Designing a minibinder against ribosomal RNA small subunit methyltransferase J

The target is ribosomal RNA small subunit methyltransferase J from Shewanella oneidensis.

Target sequence: MPIPVFFNQQYPTLVDICARWQLVYDANATFELRFESDTLSLHNRDEPKLDGIVVDFVTGAVAHRRKFGGGRGQSIAKAVGLKQGVTPKVVDGTAGLGRDAFVLASLGCTVTMVERHPVVAALLEDGLRRAYQDAEIGDWMRERMQLFHGSSLEALAKLEQGVDVVYLDPMYPHRDKSALVKKEMRVFQTLVGADLDADGLLAPAMALASKRVVVKRPDYAEDLAGVKPSMVIETKKNRFDVYVKSAMK

Starting binder sequence: GEEEKAREFEEDLRVYFRYFEAGGDAERFYDEMVMIFLEYRALVRDEEVRRELRRIFRRFYRLMLREIRRR

Computed backbone of the complex, before any changes:
């Protein structure tokens, strides 16, 4: 089903991107795609003062290096079973804007990002295009990060190779309105909506992963699909629920 | 069987202890010990095997402390 977007039809690059991703011009669409300075961005036309959403792994690489001394990279690495001599093959079943996938790839994992929303996939593709060309990170980005456009169920049907870890970060409706929400996440949440089918992701993920499934949850959330995890790794506002199938070796 | 899991756990800890002996960081080794322990505990239901996992963990913890003192 084509997704309506607004874009400047005089820009051949935008016309080509929209055609490739089956995005249909609609003068009344809420969301607009722009292509400026070699970069695709998404804007909510109802909130024109908000900055557009860009997937930017190149600037993220710099920010990630600065934050790697903190706790985020350590916790997700523990959750996926990354350790000396072991760099898991990961499917990110709910890739979104690719931030967790990028952290995992920067740590040495190979990551296939799964994204079903064609606008989000277009943003991810554009971000990967620029990252693959970057002199600093391009070599390992090409080796380690790939995009699959489709649902997690479609990915599981087509990704029959041994995958060590399936990583899930499904969107969860917040109970606490005071929770920290960045402007770009608000635009993203409006575009994508809450994933009310999140519980259905667990069983296929368990079937695909040979060693473990990792689910990122807000600290207040119930267990995905009501299934108790094997172990839990807590952070300040989130946790990683880990479902162990075999040892990481 | 589950008894085999205790042997596998010990073999895994030996790999990471050797990295530590070769000049690796003690905090990193301890973190790895804990994560490997929790993984194997999740794979084992038998309480006798779980007690063996704890004995092995404690043994490597003491080896770690001895190595720290030697440095």
């Amino acid at each position: 089903m084509p997704i309506p977007v607004f874009f400047n039809q005089q820009y051949p690059t935008l016309v080509d991107i929209c055609a490739r991703w089956q995005l249909v011009y609609d003068a009344n669409a809420t969301f607009e795609l722009r292509f400026e300075s070699d970069t695709l961005s998404l804007h909510n036309r109802d909130e024109p003062k908000l900055d557009g959403i860009v997937v930017d792994f190149v600037t993220g690489a710099v920010a990630h290096r600065r934050k790697f001394g903190g706790g985020r990279g350590q916790s997700i690495a523990k959750a996926v079973g990354l350790k000396q001599g072991v760099t898991p093959k990961v499917v990110d079943g709910t890739a979104g804007l690719g931030r967790d996938a990028f952290v995992l790839a920067s740590l040495g994992c190979t990551v296939t990002m799964v994204e079903r929303h064609p606008v989000v996939a277009a943003l991810l593709e554009d971000g990967l295009r620029r990252a693959y060309q970057d002199a600093e990170i391009g070599d390992w980005m090409r080796e380690r990060m790939q995009l699959f456009h489709g649902s997690s169920l479609e990915a599981l049907a087509k990704l029959e190779q041994g995958v060590d870890v399936v990583y899930l970060d499904p969107m969860y409706p917040h109970r606490d309105k005071s929770a920290l929400v960045k402007k770009e996440m608000r635009v993203f949440q409006t575009l994508v909506g809450a994933d009310l089918d999140a519980d259905g992701l667990l069983a296929p993920a368990m079937a695909l992963a040979s060693k473990r499934v990792v689910v990122k949850r807000p600290d207040y959330a119930e267990d995905l699909a009501g299934v108790k995890p094997s172990m839990v790794i807590e952070t300040k506002k989130n946790r990683f629920d880990v479902y162990v199938k075999s040892a990481m070796k | 069987g589950e008894e085999e899991k205790a042997r596998e756990f010990e073999e895994d800890l030996r790999v990471y202890f050797r990295y530590f002996e070769a000049g690796g960081d003690a905090e990193r080794f301890y973190d790895e010990m804990v994560m490997i322990f929790l993984e194997y505990r999740a794979l084992v239901r038998d309480e006798e095997v779980r007690r063996e996992l704890r004995r092995i963990f404690r043994r490597f913890y003491r080896l770690m402390l001895r190595e720290i003192r030697r440095r």

All structures and binding outcomes here are computed rather than measured.

The starting binder, our first template, is altered by E39→M, and its predicted grip on the target loosens greatly. On binder helix 2, E39 forms a salt bridge with target R212, lies against A247 and M248, and hydrogen bonds to the M248 backbone. Methionine lacks the carboxylate behind those polar contacts, which may be why the variant has no reliable pose. The template stays.

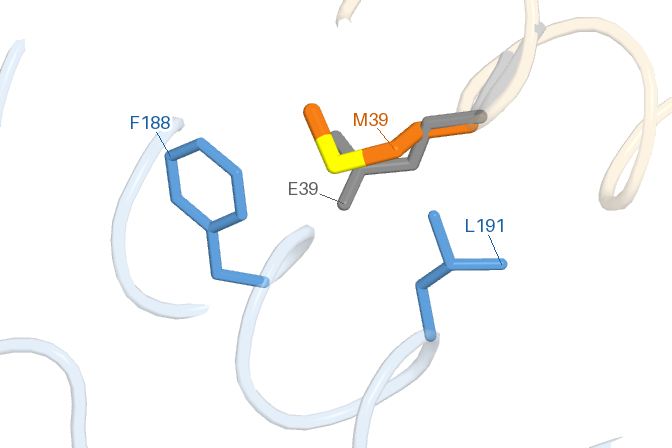
E39→M near target F188 and L191, with the template overlaid on the variant's pose, the old side chain gray, the new one orange and target residues blue. Throughout, dashed lines are the polar contacts of just the one model drawn; the text follows the consensus of the predictions, so the two can differ.

In this binder, Y16→L, R28→E, E32→D and L53→Q together boost predicted binding. The new E28 and D32 both form salt bridges with target R72, and D32 also rests against target K83 and hydrogen bonds to the Q84 backbone. Binder L16 gives up most of the tyrosine's contact, binder I36 now meets target K83, and position 53 stays off the interface. Better charge matching is plausible, though no single mutation can take the credit. This variant becomes the template.

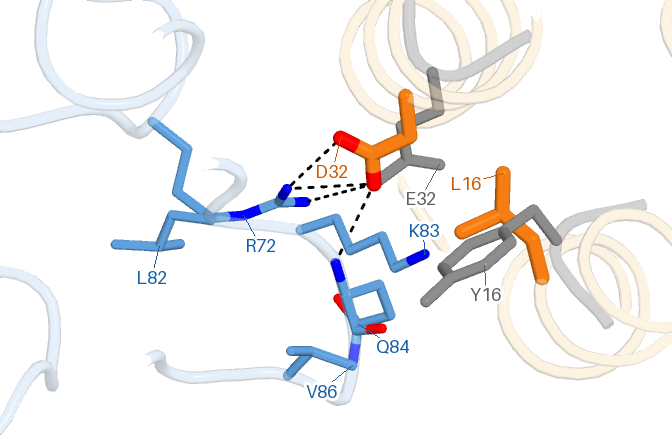
E32→D and Y16→L with target R72, K83 and Q84.

The prediction is that D12→Y, E39→F, Y40→Q and L43→E weaken binding. The binder loses its salt bridges to target K249 and R212 and takes a different pose, with its F39 among target F31, H117, V120 and L191. New contacts on another surface need not repay the loss of the old ones, and the template is kept.

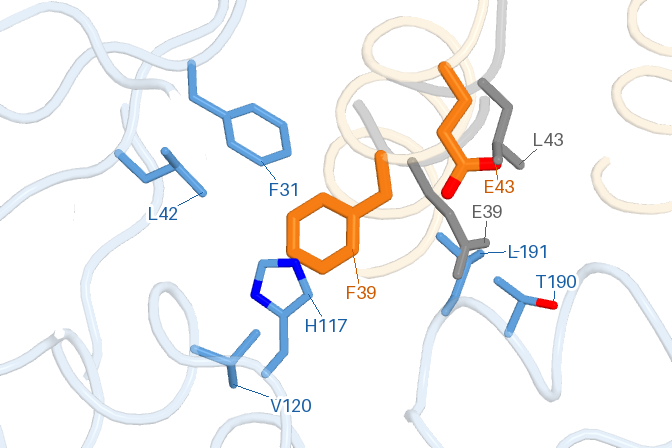
E39→F and L43→E near target F31, H117, T190 and L191, with the template overlaid on the variant's pose.

With Y19→T and D31→W, modelled binding weakens sharply. Threonine hardly reaches target Q84, where the tyrosine rested. Tryptophan still touches target K78 but cannot keep the aspartate's salt bridge. Binder D32 now pairs with that lysine, and both bridges to target R72 disappear. Either mutation could be responsible, and neither is kept.

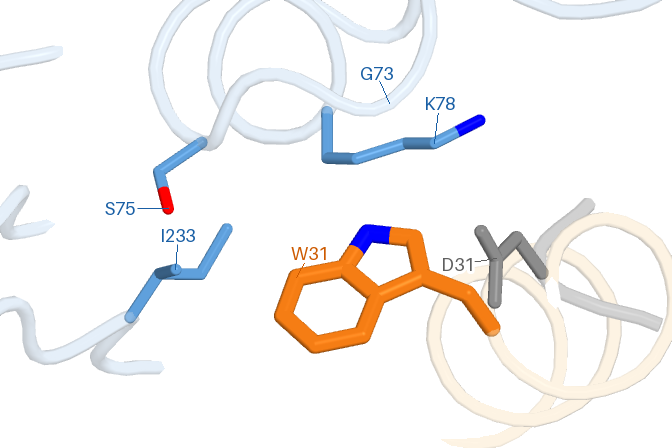
D31→W with target G73, S75, K78 and I233.

The next change, L16→A with E28→G, leaves the predicted hold about the same. Alanine loses a faint contact with target Q84, and glycine loses the salt bridge to target R72. This suggests that the bridge from binder position 28 is dispensable, as exposed ion pairs often are because water competes for the charges. The template is unchanged.

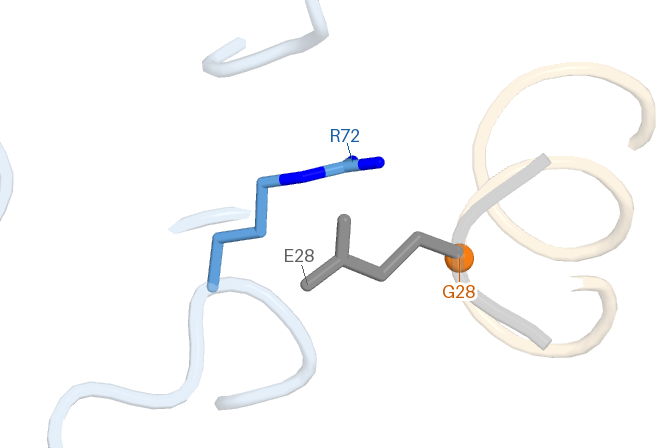
E28→G with target R72.

The E39→V variant is predicted to bind far less tightly than the template and is dropped. Short, nonpolar valine can replace neither the bridge to target R212 nor the hydrogen bond to M248. The pose changes, putting binder V39 against target L180, so the glutamate seems to help fix where the binder sits.

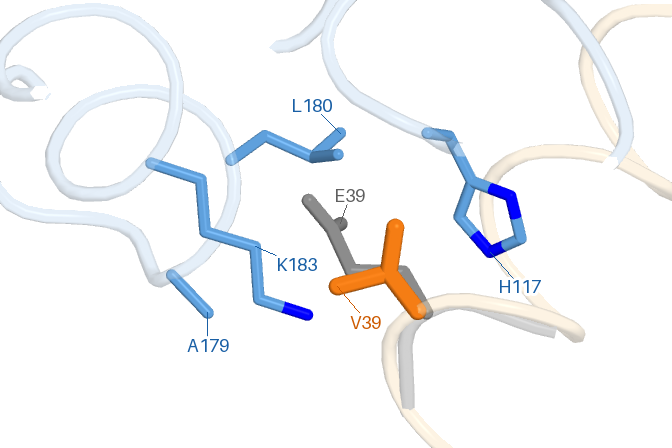
E39→V near target A179, L180 and K183, with the template overlaid on the variant's pose.

Altering the binder by I36→T tightens its predicted grip. On helix 2, isoleucine lies against target K83, whereas threonine only grazes it. A smaller, more polar side chain may be a better neighbor for a lysine, but the contacts alone do not explain the gain. T36 enters the template.

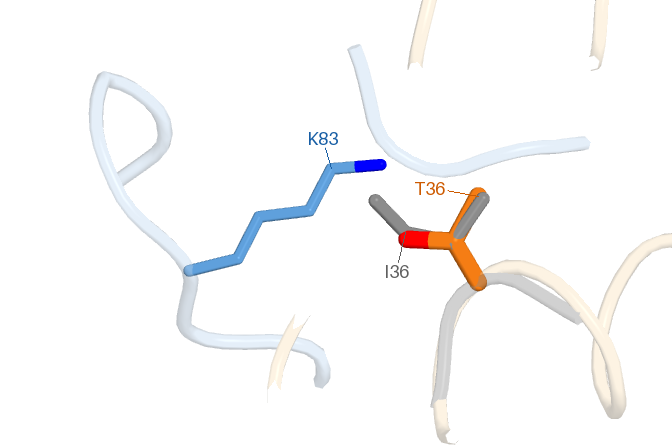
I36→T with target K83.

In this binder, D12→S, L16→R, D32→E and R45→G reduce predicted binding. Serine loses the salt bridge to target K249, and E32 loses the one to target R72. Binder R16 brings a positive charge close to target K83, while loop position 45 makes no lasting contact. Poorer charge matching is a reasonable reading of the whole set, which is discarded.

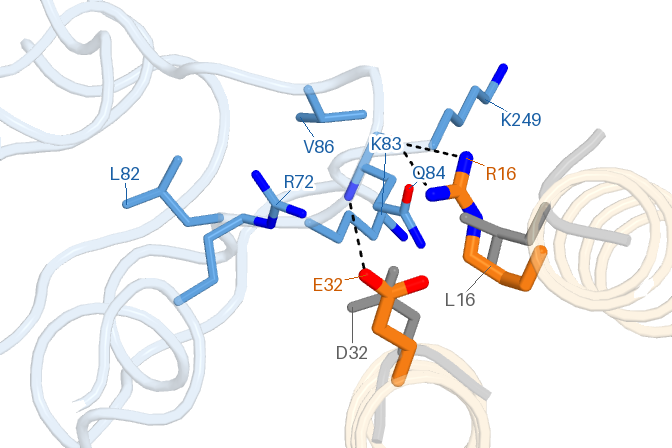
D32→E and L16→R with target R72, K83, Q84 and K249.

The expectation for E28→Q is that binding stays about level. Glutamine trades the bridge to target R72 for packing and a hydrogen bond with target Q84, and binder D32 also loses its bridge to that arginine. The new contacts may compensate, or these bridges may contribute little. The template keeps E28.

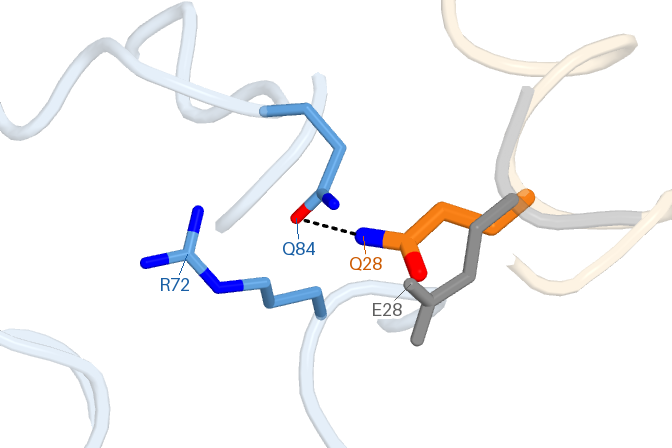
E28→Q with target R72 and Q84.

With D12→E, D31→W, E39→T and Y40→I, computed binding weakens greatly. The original residues supply salt bridges to target K249, K78 and R212, plus the tyrosine's hydrogen bond to K249. No dependable pose emerges for their replacements. Losing binder E39 could be enough on its own, so we learn little about the other mutations, and none is kept.

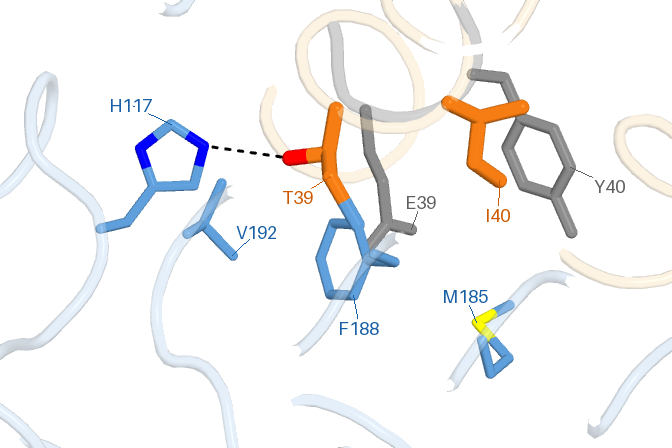
E39→T and Y40→I near target H117, M185 and F188, with the template overlaid on the variant's pose.

The change M35→D makes the predicted hold far looser. From binder helix 2, methionine nestles against target K78, M231 and I233. An acid might look attractive beside the lysine, but the other two partners are hydrophobic, and burying a short, charged side chain there is probably costly. The variant cannot be placed with confidence, and M35 stays.

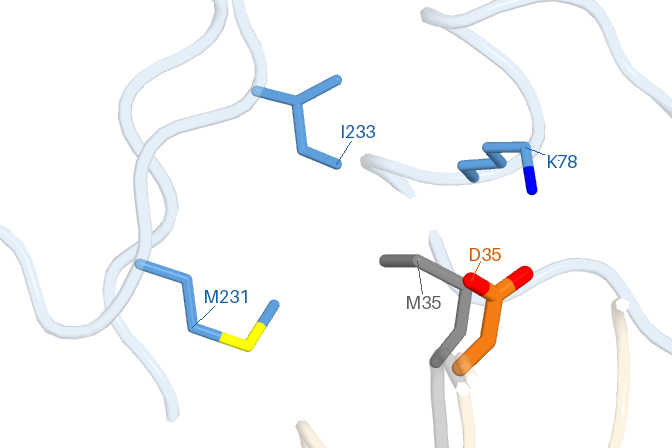
M35→D with target K78, M231 and I233.

The variant carrying L16→Q, E28→H, M35→E and E39→I is expected to bind far less tightly than the template. Its pose is uncertain, and it is set aside. It puts an acid where the binder met target M231 and I233 and removes the acid that met R212, echoing two kinds of mutation that are each damaging alone.

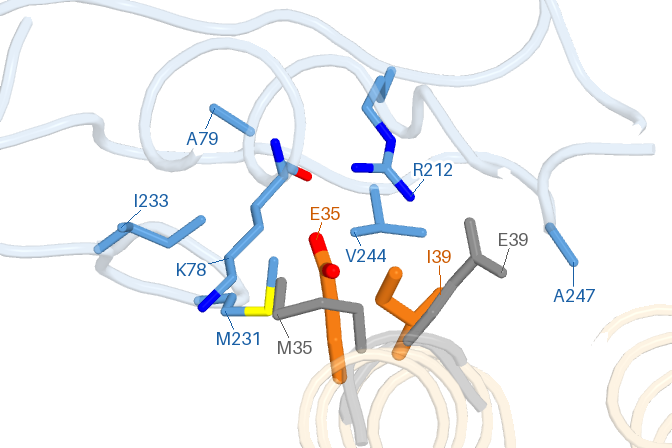
E39→I and M35→E with target K78, R212, M231 and I233.

The binder is next altered by E28→L and M64→F, and its predicted grip tightens slightly. Leucine replaces the salt bridge to target R72 with packing against the same residue, a reminder that arginine offers a carbon chain as well as a charge. Binder position 64, on helix 3, has no steady target contact but might affect the fold. Their effects cannot be separated, and both join the template.

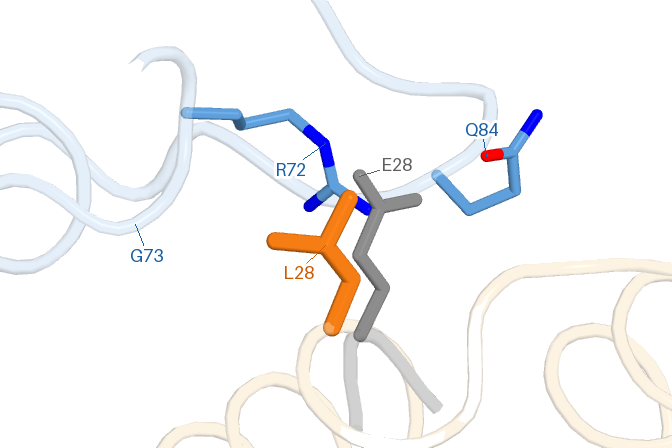
E28→L with target R72, G73 and Q84.

In this binder, D32→E reduces predicted binding. Either acid bridges to target R72, lies against K83 and hydrogen bonds to the Q84 backbone, so the contacts do not explain the loss. Glutamate's extra methylene may make the same interactions harder to hold in good geometry. Even a conservative mutation can matter, and D32 stays.

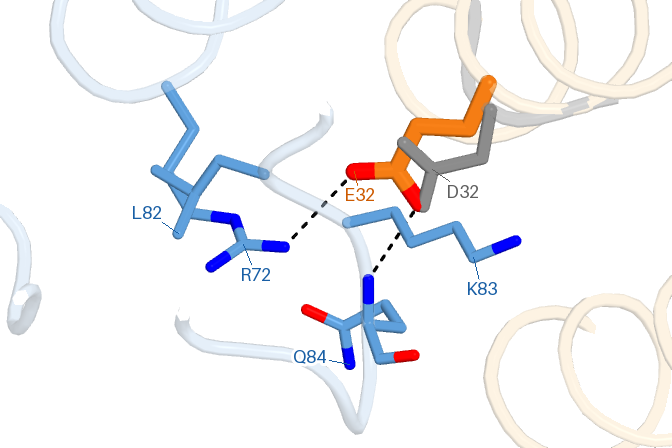
D32→E with target R72, K83 and Q84.

The prediction is that E8→W, Y19→S, D31→W and D32→S weaken binding severely. Binder E8 only brushes target K249, but binder Y19 rests on target Q84, and the two aspartates pair with target K78 and R72. Removing these supports together may explain why no trustworthy pose is found. The template stands.

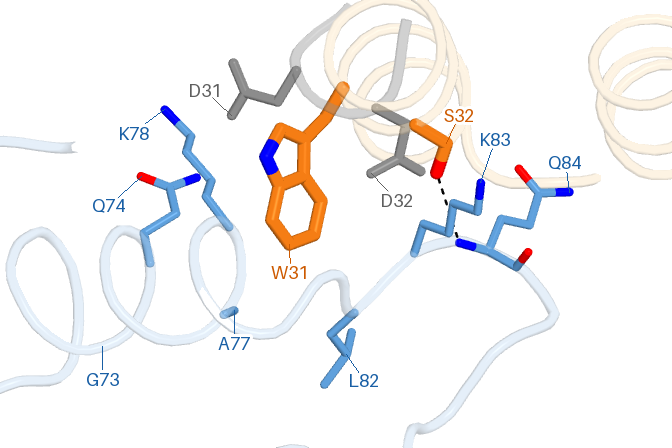
D32→S and D31→W with target K78, K83 and Q84.

With L16→H, modelled binding weakens. On binder helix 1, leucine touches both target K83 and Q84, while histidine keeps only K83. Target K249 also loses its bridge to binder D12 and its hydrogen bond to binder Y40, pairing with binder E8 instead. The mutation may subtly change how the helix sits, and L16 is retained.

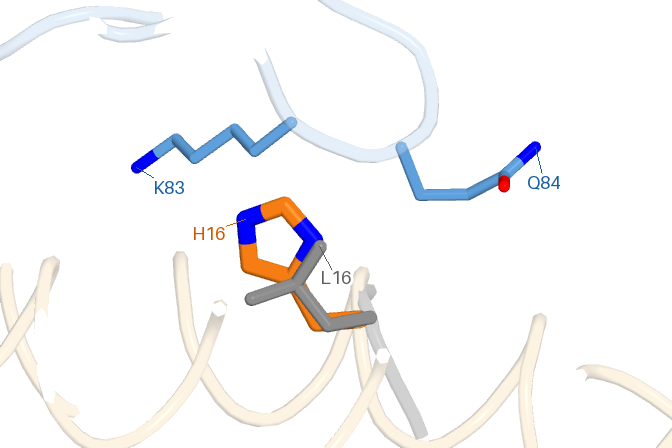
L16→H with target K83 and Q84.

The combined change D32→E, M35→Q, T36→I and I68→L makes the computed hold far looser, with no reliable pose. It reverses two residues that single mutations favor, binder D32 and T36, and puts a polar amide where methionine met target M231 and I233. Binder I68 has no steady target contact to lose. Nothing is carried forward.

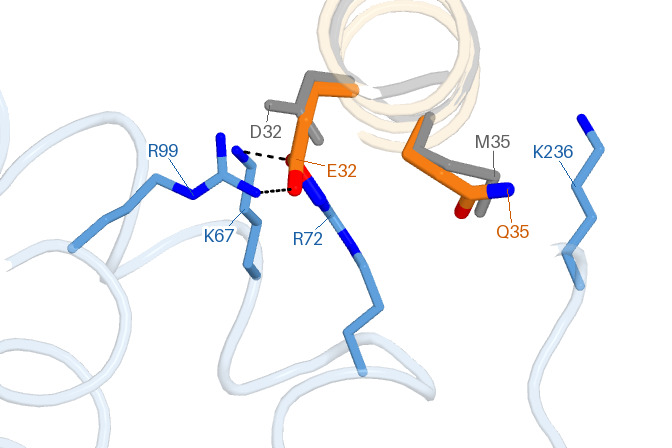
D32→E and M35→Q near target K67, R72, R99 and K236, with the template overlaid on the variant's pose.

The A42→Y variant is predicted to bind far less tightly than the template. On binder helix 2, alanine sits against target V244. Tyrosine keeps that contact and adds target S230, but binder M35 loses touch with target K78. The bulky ring probably stops the helix from seating closely, so A42 stays.

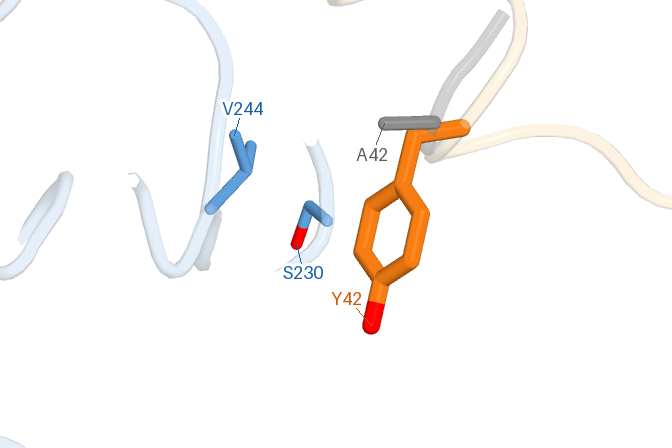
A42→Y with target S230 and V244.

Altering the binder by L16→Y, L28→R, D32→E and F64→M loosens its predicted grip greatly. All four restore starting residues. Binder Y16 gains a hydrogen bond to target K83, but binder R28 places a like charge beside target R72, and binder E32 makes no bridge to that arginine. Repulsion may add to the cost already seen for D32→E. The template is kept.

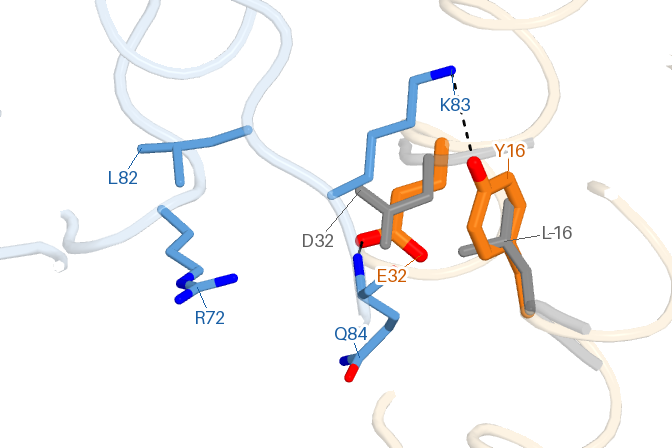
D32→E and L16→Y with target R72, K83 and Q84.

The best design overall carries Y16→L, R28→L, E32→D, I36→T, L53→Q and M64→F, and is predicted to bind far better than the starting binder, with a confidently modelled interface.

Final binder sequence: GEEEKAREFEEDLRVLFRYFEAGGDAELFYDDMVMTFLEYRALVRDEEVRREQRRIFRRFYRLFLREIRRR

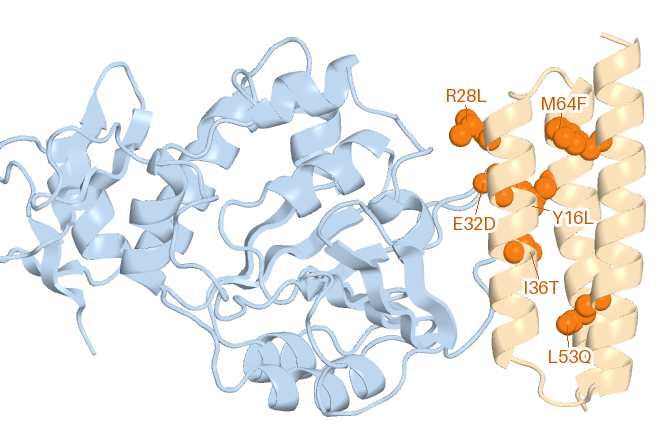
The whole final complex, with the target pale blue, the binder pale orange and side chains that differ from the start as orange spheres.

The predictions favor a binder whose helix 2 combines hydrophobic packing with well-placed acids. Binder position 39 calls for glutamate, reaching target R212 and the M248 backbone. Position 35 suits a nonpolar side chain such as methionine against target M231 and I233. Small A42 and hydrophobic L43 on the binder cover target V244 and its neighbors. Along the same helix, aspartate is preferred to glutamate at 32, and threonine to isoleucine at 36. Binder D31 pairs with target K78, though its contribution is never isolated.

Around this core, the predictions favor leucine over histidine at binder position 16, beside target K83 and Q84. Binder Y19 meets target Q84, and binder D12 and Y40 hold target K249, but the case for these three rests on combined mutations. Binder position 28 is tolerant and needs no acid. The predictions argue against removing the carboxylate at 39, putting an acid at 35 or adding a bulky ring at 42. Less certainly, they also disfavor tryptophan at 31 and positive side chains next to target R72 or K83.